The target is terpredoxin from Pseudomonas.

Target sequence: MPRVVFIDEQSGEYAVDAQDGQSLMEVATQNGVPGIVAECGGSCVCATCRIEIEDAWVEIVGEANPDENDLLQSTGEPMTAGTRLSCQVFIDPSMDGLIVRVPLPA

Starting nanobody (both chains numbered sequentially): QVQLVESGGGLVQAGGSLRLSCAASGFTVRDNTMAWYRQAPGKEREWVAAIYVYGGTIKYADSVKGRFTISRDNAKNTVYLQMNSLKPEDTAVYYCYVVVDRLYWGQGTQVTVSA

In silico complex, binder last:
């Protein structure tokens, strides 16, 4: 089972076991990780599940698709190479040890 | 009980080489993703290289590709960073890290590259 560490500057670290095929949003909400709101329930119509993939993991996780990228840009907030929507990142075995940063609420 | 101890830093002239070591205890380097980061004075800590538990995949930051090599010796429970063709901009404190039950950092080792 892939291990995922969510880092929230306010609440600390949340190390959780994920299952292949789960989204990061599902993993976070099922394990009580604060700061991932998921207002749209993962339908990719809101930006409330925004996360930052740790630099070491950006290439492993891969790029956002165009719909996700458009939604992320619509907020007007600065983006990095690691900026993703947690509902669009799906766990697989290559992600064992993945580090995800949960940004502070706007 | 997880500990990471970096060593091998020092002063070297541009174009030179150094090999950093990260001696690990409390976990096995074979079974965990390990990475090197560095932090120059007044800058944010930046990722340098990683060796991933899955498939033994290895990745490097663009700034060090072709010059640095990460490796591990499972028998010695140690991760290495071979740094060749060093440049003054490589001057930093170098840290190794691991994810086990949480994220752990070493104390760091200073690398200084003179022009």
């Amino acid at each position: 089972m892939p291990r995922v560490v969510f880092i929230d500057e306010q609440s600390g670290e949340y190390a959780v076991d994920a299952q292949d095929g789960q989204s990061l949003m599902e993993v976070a909400t099922q394990n009580g990780v604060p700061g991932i709101v998921a207002e749209c329930g993962g339908s990719c119509v809101c930006a409330t599940c925004r996360i930052e993939i740790e630099d070491a993991w950006v290439e492993i996780v891969g790029e956002a698709n165009p719909d996700e990228n458009d939604l992320l840009q619509s907020t007007g907030e600065p983006m990095t190479a690691g900026t993703r929507l947690s509902c669009q990142v799906f766990i697989d075995p290559s992600m064992d040890g993945l580090i995800v940063r949960v940004p502070l609420p706007a | 009980q997880v500990q990471l101890v970096e060593s091998g830093g020092g002063l070297v002239q541009a174009g030179g080489s150094l090999r950093l070591s990260c001696a690990a205890s409390g976990f096995t380097v074979r079974d965990n993703t390990m990475a090197w980061y560095r932090q120059a004075p007044g800058k944010e800590r930046e990722w340098v290289a990683a060796i991933y538990v899955y498939g033994g995949t290895i990745k490097y930051a663009d700034s060090v590709k072709g010059r640095f090599t990460i490796s591990r010796d499972n028998a010695k429970n140690t991760v290495y960073l071979q740094m060749n063709s060093l440049k003054p901009e490589d001057t930093a404190v170098y840290y190794c890290y691991v994810v086990v039950d949480r994220l752990y950092w070493g104390q760091g080792t200073q690398v200084t590259v003179s022009a």

The structures and effects described here are computed predictions, and no binding was measured.

Step 1, Tyr52Asp/Arg102Leu, is predicted to impair binding severely. In the starting design, which serves as the reference, Tyr52 of CDR2 lies against the target's Trp57 and Ile60 and hydrogen-bonds to the backbone of its Ala56. Arg102 of CDR3 only grazes the target's Glu13. The variant cannot be placed reliably, but a short, charged aspartate is probably a poor substitute for a ring on this hydrophobic, helical patch.

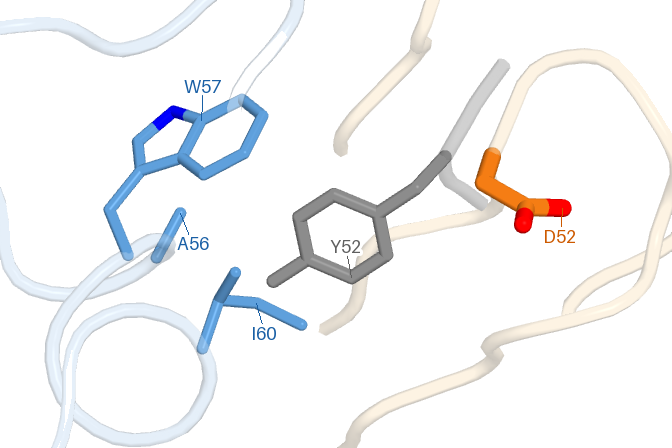
Tyr52Asp overlaid on the reference pose, with the old side chain gray, the new one orange and target Ala56, Trp57 and Ile60 blue. Here and below, any dashes link polar atoms that lie close in one sampled model; only those that persist from model to model count as bonds in the text.

With Tyr54Thr/Val99His/Val100Asp in step 2, predicted binding is much weaker. Tyr54 of CDR2 normally covers the target's loop residues Pro93 and Ser94. In CDR3, Val99 rests on the target's Val5 and Ile99, and Val100 brushes its Arg3. No dependable pose emerges; losing a ring and putting polar histidine against nonpolar strand residues could both contribute.

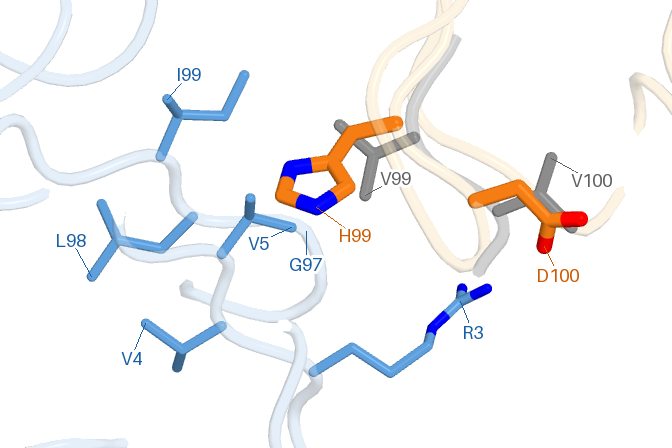
Val99His and Val100Asp overlaid on the reference pose, near target Arg3, Val5 and Ile99.

The step 3 variant, Asp31Tyr/Asn32Lys/Tyr97His, is predicted to bind worse. In the reference, CDR1 hydrogen-bonds to the target's Arg3 through Asn32 and the backbone of Asp31, while Tyr97 of CDR3 leans on the target's Ile99. The new pose is uncertain, though removing an acid and adding a lysine beside an arginine may be unfavorable.

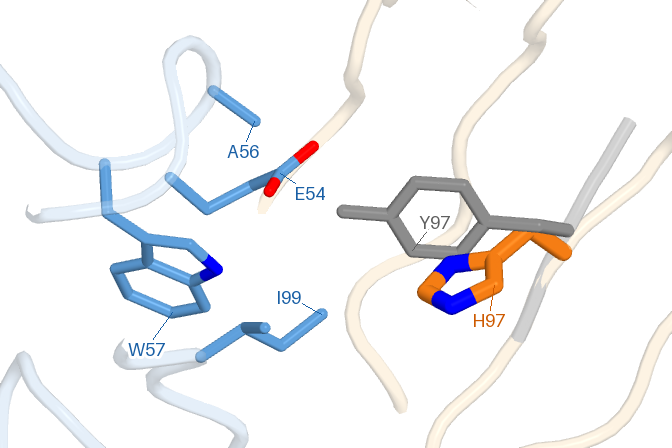
Tyr97His with target Glu54, Ala56, Trp57 and Ile99.

Step 4 introduces Tyr52Leu/Tyr97Phe, and predicted binding is greatly reduced. Phenylalanine keeps the ring that meets the target's Ile99, whereas leucine has neither the ring that covers its Trp57 and Ile60 nor a hydroxyl for its Ala56 backbone. Hydrophobicity alone may be insufficient at binder position 52, although the pose is unresolved and neither substitution is isolated.

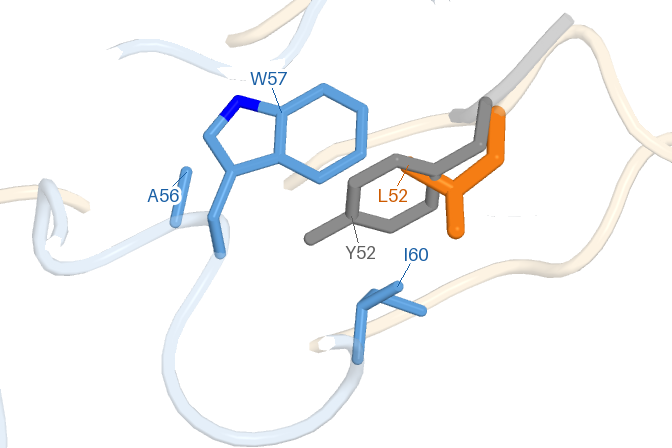
Tyr52Leu overlaid on the reference pose, beside target Ala56, Trp57 and Ile60.

For Thr57Ser/Asp101Lys, step 5, predicted binding is far weaker. Thr57 of CDR2 and Asp101 of CDR3 sit at the margins, just reaching the target's Ile60 and Ala15 respectively. Such light contacts do not explain why the variant has no reliable pose.

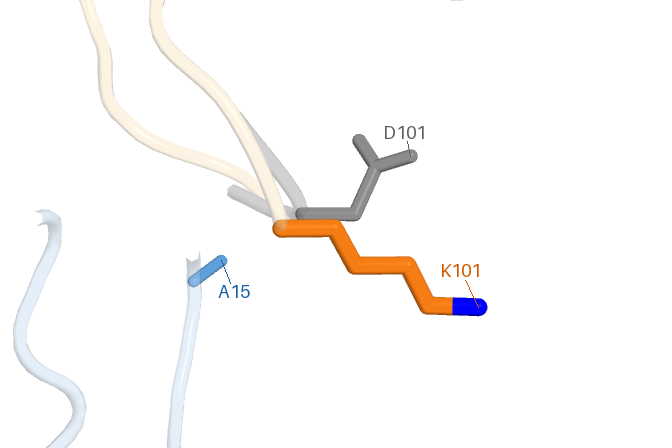
Asp101Lys overlaid on the reference pose, near target Ala15.

Asn32Trp/Tyr52Gly/Tyr54His, in step 6, is predicted to impair binding heavily. It replaces the CDR1 amide that bonds to the target's Arg3, removes the side chain covering its Trp57 and Ile60, and shrinks the ring over its Pro93. The variant finds no settled position, plausibly because so much of the contact surface changes at once.

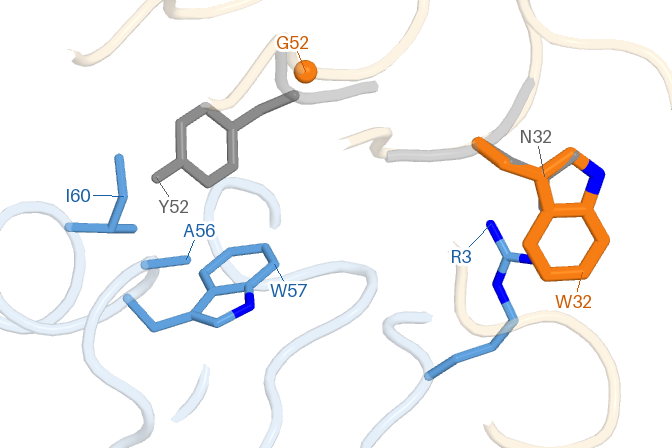
Tyr52Gly and Asn32Trp overlaid on the reference pose, with target Arg3, Ala56, Trp57 and Ile60.

Step 7, Arg30Glu/Val53Asn, is predicted to improve binding. Val53 of CDR2 rests against the target's Asp96, and asparagine turns this contact into a hydrogen bond. The target's Arg3 gains bonds to the backbone of binder Val100 and Asp101 but loses its bond to Asn32, and the binder's Thr33 releases the backbone of target Asp96. Position 30 in CDR1 makes no lasting contact with either side chain, so any benefit from its charge reversal would be indirect. This variant becomes the reference.

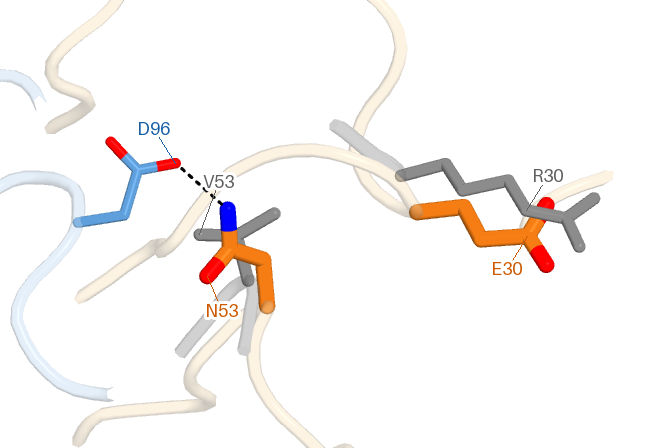
Val53Asn and Arg30Glu, with target Asp96.

With Asn53Val/Gly55Arg/Gly56Asp in step 8, predicted binding is stronger. Restoring valine trades the hydrogen bond to the target's Asp96 for packing, so that bond appears dispensable. The binder's Asp31 backbone and Asn32 now bond to the target's Arg3 in place of Val100 and Asp101, and Thr33 regains the target's Asp96 backbone. Arg55 and Asp56, like the glycines before them, have no persistent target contact, but they might restrict the flexibility of CDR2. These substitutions are carried into the reference.

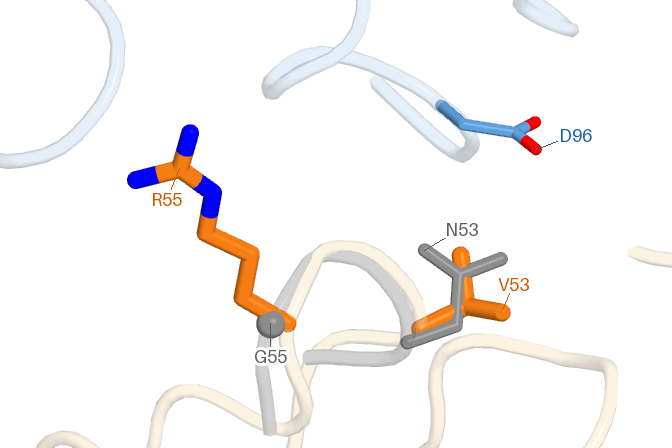
Asn53Val and Gly55Arg, with target Asp96.

In step 9, Asn32Tyr/Val53Lys/Val100Leu is predicted to bind worse. Lys53 forms a salt bridge with the target's Asp96, and the Leu100 backbone bonds to its Arg3. However, Tyr32 loses the asparagine's bond to that arginine, the binder's Asp31 also lets go, and framework Asp62 comes close to the like-charged target Glu59. The new salt bridge apparently does not offset the other changes.

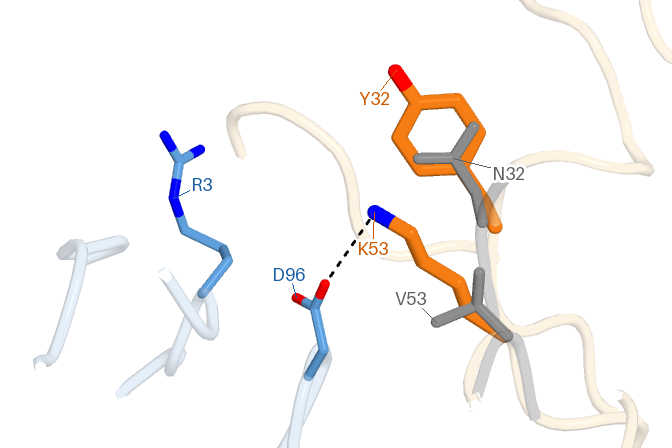
Val53Lys and Asn32Tyr, with target Arg3 and Asp96.

Predicted binding is reduced by Lys59Ala/Val99Leu/Asp101Ser in step 10. Alanine removes the salt bridge between Lys59 of CDR2 and the target's Glu59. Leu99 keeps the valine's contacts with the target's Val5 and Gly97, but shifts away from its Ile99 toward its Arg3 and Val4. Ser101 remains marginal beside target Ala15, leaving the lost charge pair and the altered packing as the likelier causes.

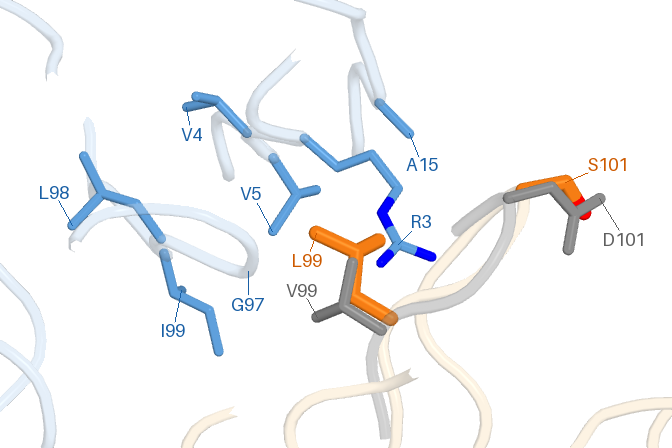
Val99Leu and Asp101Ser, with target Arg3, Val4, Val5, Ala15, Gly97 and Ile99.

Step 11 tests Tyr52His/Arg102Glu, for which predicted binding is much weaker. Histidine preserves the tyrosine's contacts with the target's Ala56, Trp57 and Ile60, and Glu102, like the arginine, only skims its Ala15. Yet CDR1 loses its hydrogen bonds to the target's Arg3 and Asp96. The smaller ring may seat the binder differently, or the added negative charge may suit this acidic target poorly.

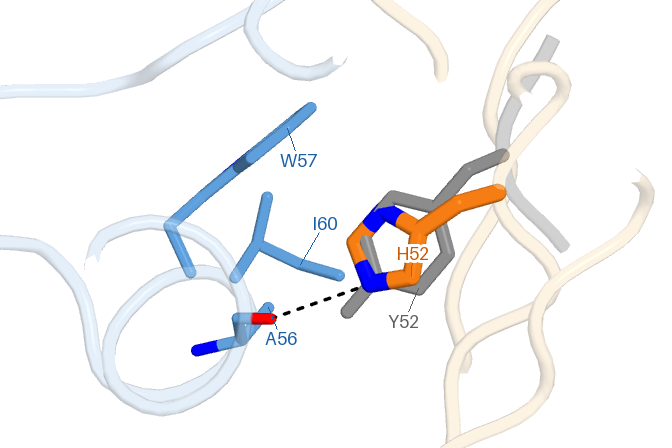
Tyr52His beside target Ala56, Trp57 and Ile60.

Thr33His/Val100Trp/Leu103Phe, step 12, is predicted to bind far worse. Thr33 of CDR1 fits against the target's Trp57 while bonding to its Asp96 backbone. In CDR3, Leu103 contacts the target's Ile99 and Val100 lies at the edge of its Arg3. Every replacement is a larger ring, so crowding is plausible, but there is no trustworthy pose to confirm it.

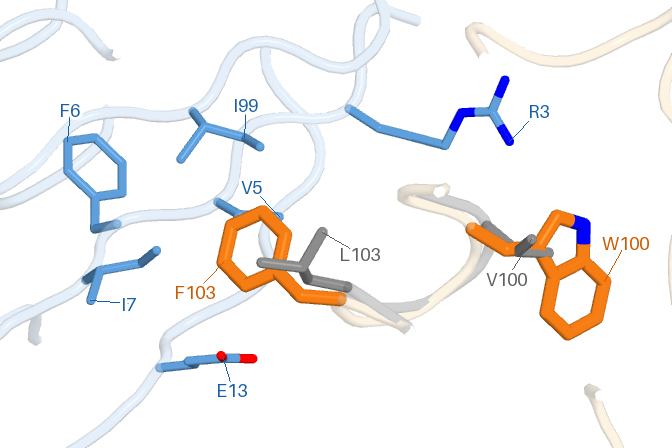
Leu103Phe and Val100Trp overlaid on the reference pose, with target Arg3, Val5, Ile7, Glu13 and Ile99.

Step 13 brings in Asp31Gly/Tyr97Ile, and predicted binding is improved. Gly31 gives up the backbone bond to the target's Arg3. Tyr97, which in the reference bonds to the target's Trp57 and presses on its Ile99, becomes an isoleucine that hardly reaches the latter. Lost contacts do not account for the gain, though smaller residues may let the neighboring loops settle more comfortably. The variant is the new reference.

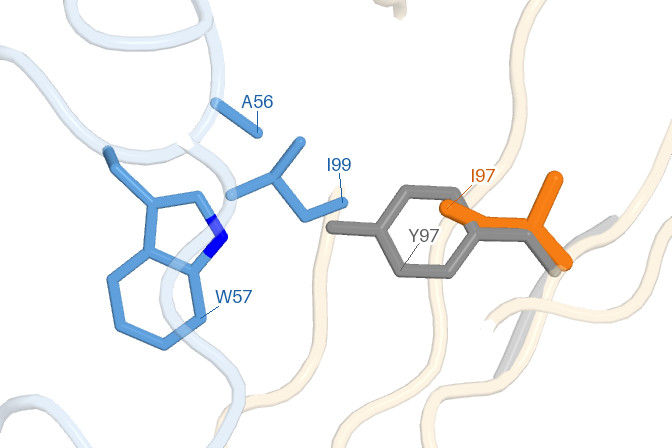
Tyr97Ile with target Ala56, Trp57 and Ile99.

In step 14, Val99Leu/Leu103Phe is predicted to impair binding strongly. The binder's Val99 sits on the target's Val5, Gly97 and Ile99, and Leu103 shares that isoleucine. Both replacements stay hydrophobic, yet no convincing pose results, suggesting that this strand surface is selective about size and shape.

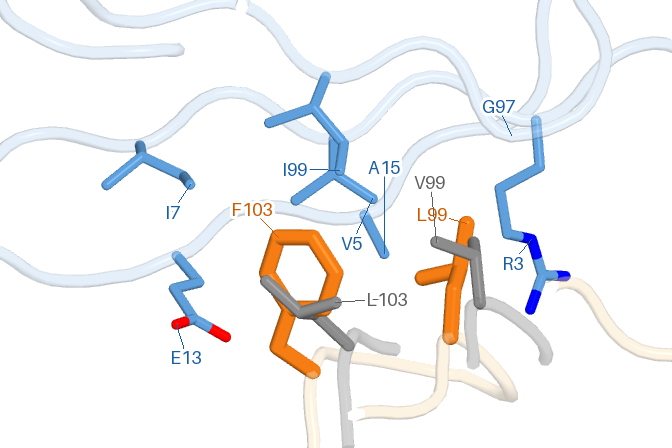
Val99Leu and Leu103Phe, with target Arg3, Val5, Ile7, Glu13, Gly97 and Ile99.

With Thr57Arg/Val99Ile, step 15, predicted binding is sharply reduced. A long cation replaces the threonine at the fringe of the target's Ile60, and an extra carbon is added where the valine meets its Val5, Gly97 and Ile99. The pose is undetermined. A tight fit at binder position 99 would agree with the histidine and leucine variants, but the arginine could also be responsible.

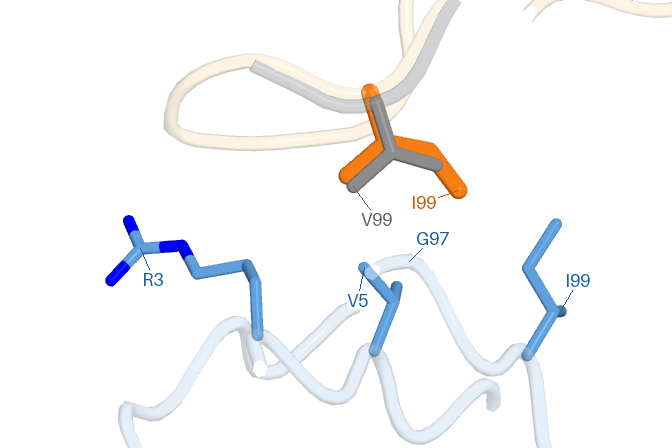
Val99Ile overlaid on the reference pose, with target Arg3, Val5, Gly97 and Ile99.

The step 16 variant, Arg55Gly/Val100Ile, is predicted to bind much worse. In this reference the Val100 backbone hydrogen-bonds to the target's Arg3, whereas Ile100 only brushes it. Binder position 55 has no stable contact either way, so the cause may be a displaced CDR3, a more flexible CDR2, or both.

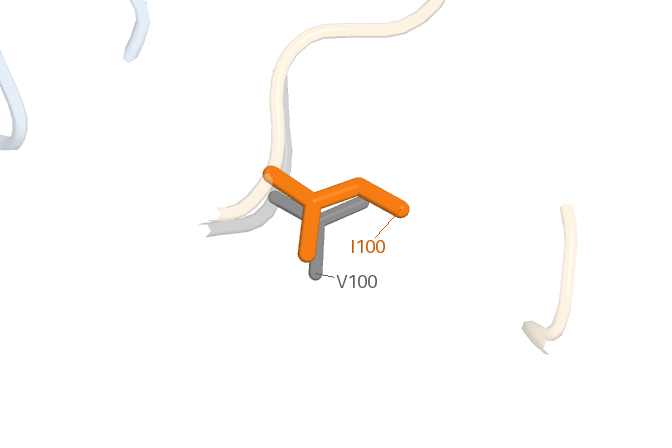
Val100Ile, with no target residue near enough to be drawn.

Predicted binding is far weaker for Tyr52Ala/Tyr54Met in step 17. Alanine is too short to replace the tyrosine against the target's Ala56, Trp57 and Ile60, and flexible methionine offers no flat face for its Pro93 and Ser94. The variant cannot be positioned with confidence, consistent with a need for at least one of these CDR2 rings.

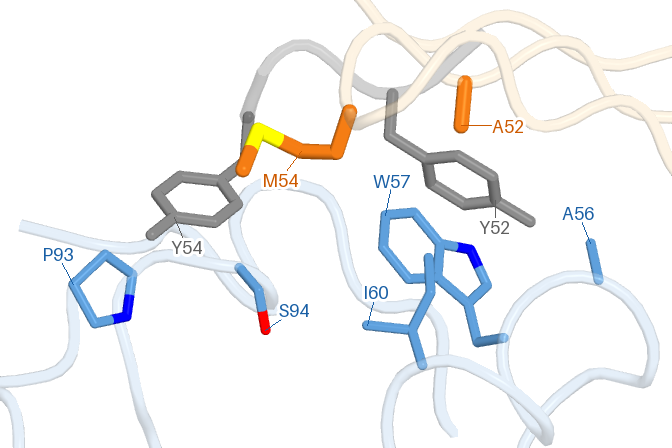
Tyr52Ala and Tyr54Met, with target Ala56, Trp57, Ile60, Pro93 and Ser94.

Step 18, Tyr52Trp/Thr57Phe/Leu103Tyr, is predicted to impair binding greatly. It enlarges both binder residues beside the target's Ile60 and puts a ring in place of the leucine on its Ile99. Tryptophan also lacks the hydroxyl suited to the target's Ala56 backbone. Excess bulk is a reasonable guess, since no clear pose is obtained.

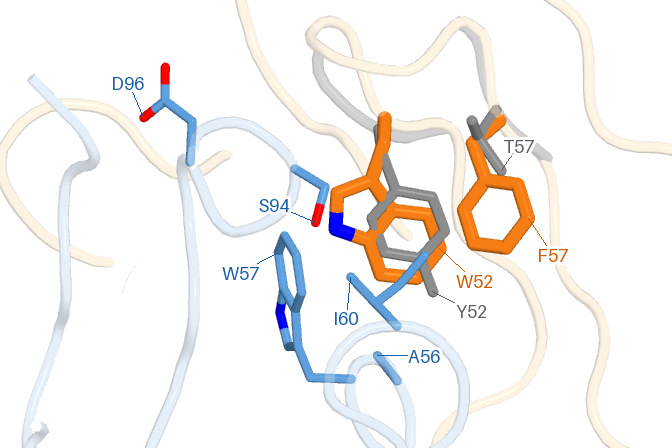
Tyr52Trp and Thr57Phe overlaid on the reference pose, with target Ala56, Trp57, Ile60, Ser94 and Asp96.

For Glu30Ser/Thr57Ile/Val100Ile in step 19, predicted binding is greatly reduced. Binder position 30 stays out of steady contact, Ile57 loses the threonine's light touch on the target's Ile60, and the binder's Arg102 loses a salt bridge with target Glu13. Ile100 keeps the backbone bond to the target's Arg3 here, so losing that bond cannot explain both Val100Ile variants.

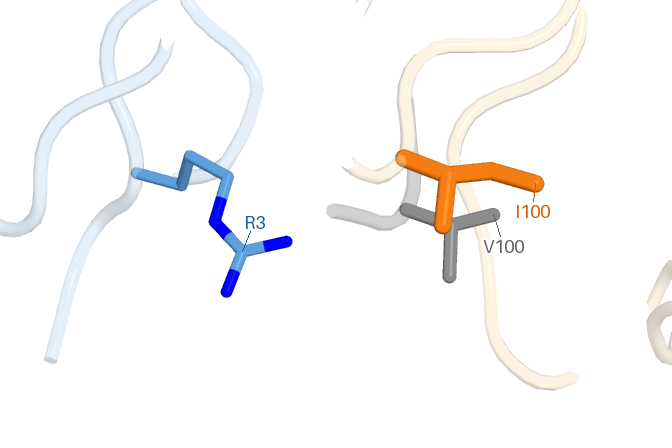
Val100Ile beside target Arg3.

The best design is the step 13 reference, carrying Arg30Glu/Asp31Gly/Gly55Arg/Gly56Asp/Tyr97Ile. It is predicted to bind far better than the start, with moderate confidence in the modelled interface.

Final sequence: QVQLVESGGGLVQAGGSLRLSCAASGFTVEGNTMAWYRQAPGKEREWVAAIYVYRDTIKYADSVKGRFTISRDNAKNTVYLQMNSLKPEDTAVYYCIVVVDRLYWGQGTQVTVSA

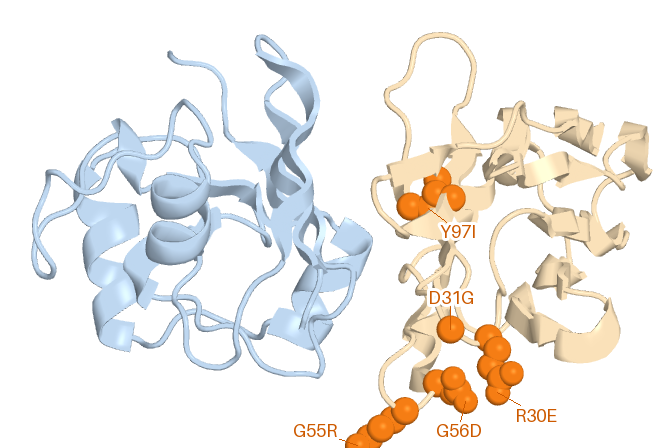
The final complex, with the target pale blue, the binder pale orange and side chains that differ from the start as orange spheres.

The predictions favor keeping an aromatic CDR2, with Tyr52 on the target's Ala56, Trp57 and Ile60 and Tyr54 over its Pro93 and Ser94. Compact Thr33 and Val53 suit the target's Asp96, and Val99 and Leu103 supply modestly sized aliphatic side chains for the patch around its Val5 and Ile99. Framework Tyr37 hydrogen-bonds to the target's Glu54, and Trp47 covers its Asp55 and Ala56. Around this core, the binder's Lys59 and Lys65 pair with target Glu59 despite nearby binder Asp62, Arg102 pairs with target Glu13, and the Val100 backbone bonds to target Arg3.

The predicted gains come with changes at binder positions that end up making little direct contact. The predictions disfavor replacing either CDR2 tyrosine, enlarging binder positions 33, 99, 100 or 103, altering Thr57, and removing the positive charges at 59 and 102. Because substitutions were always made together, these preferences are inferences from recurring patterns and from the modelled contacts.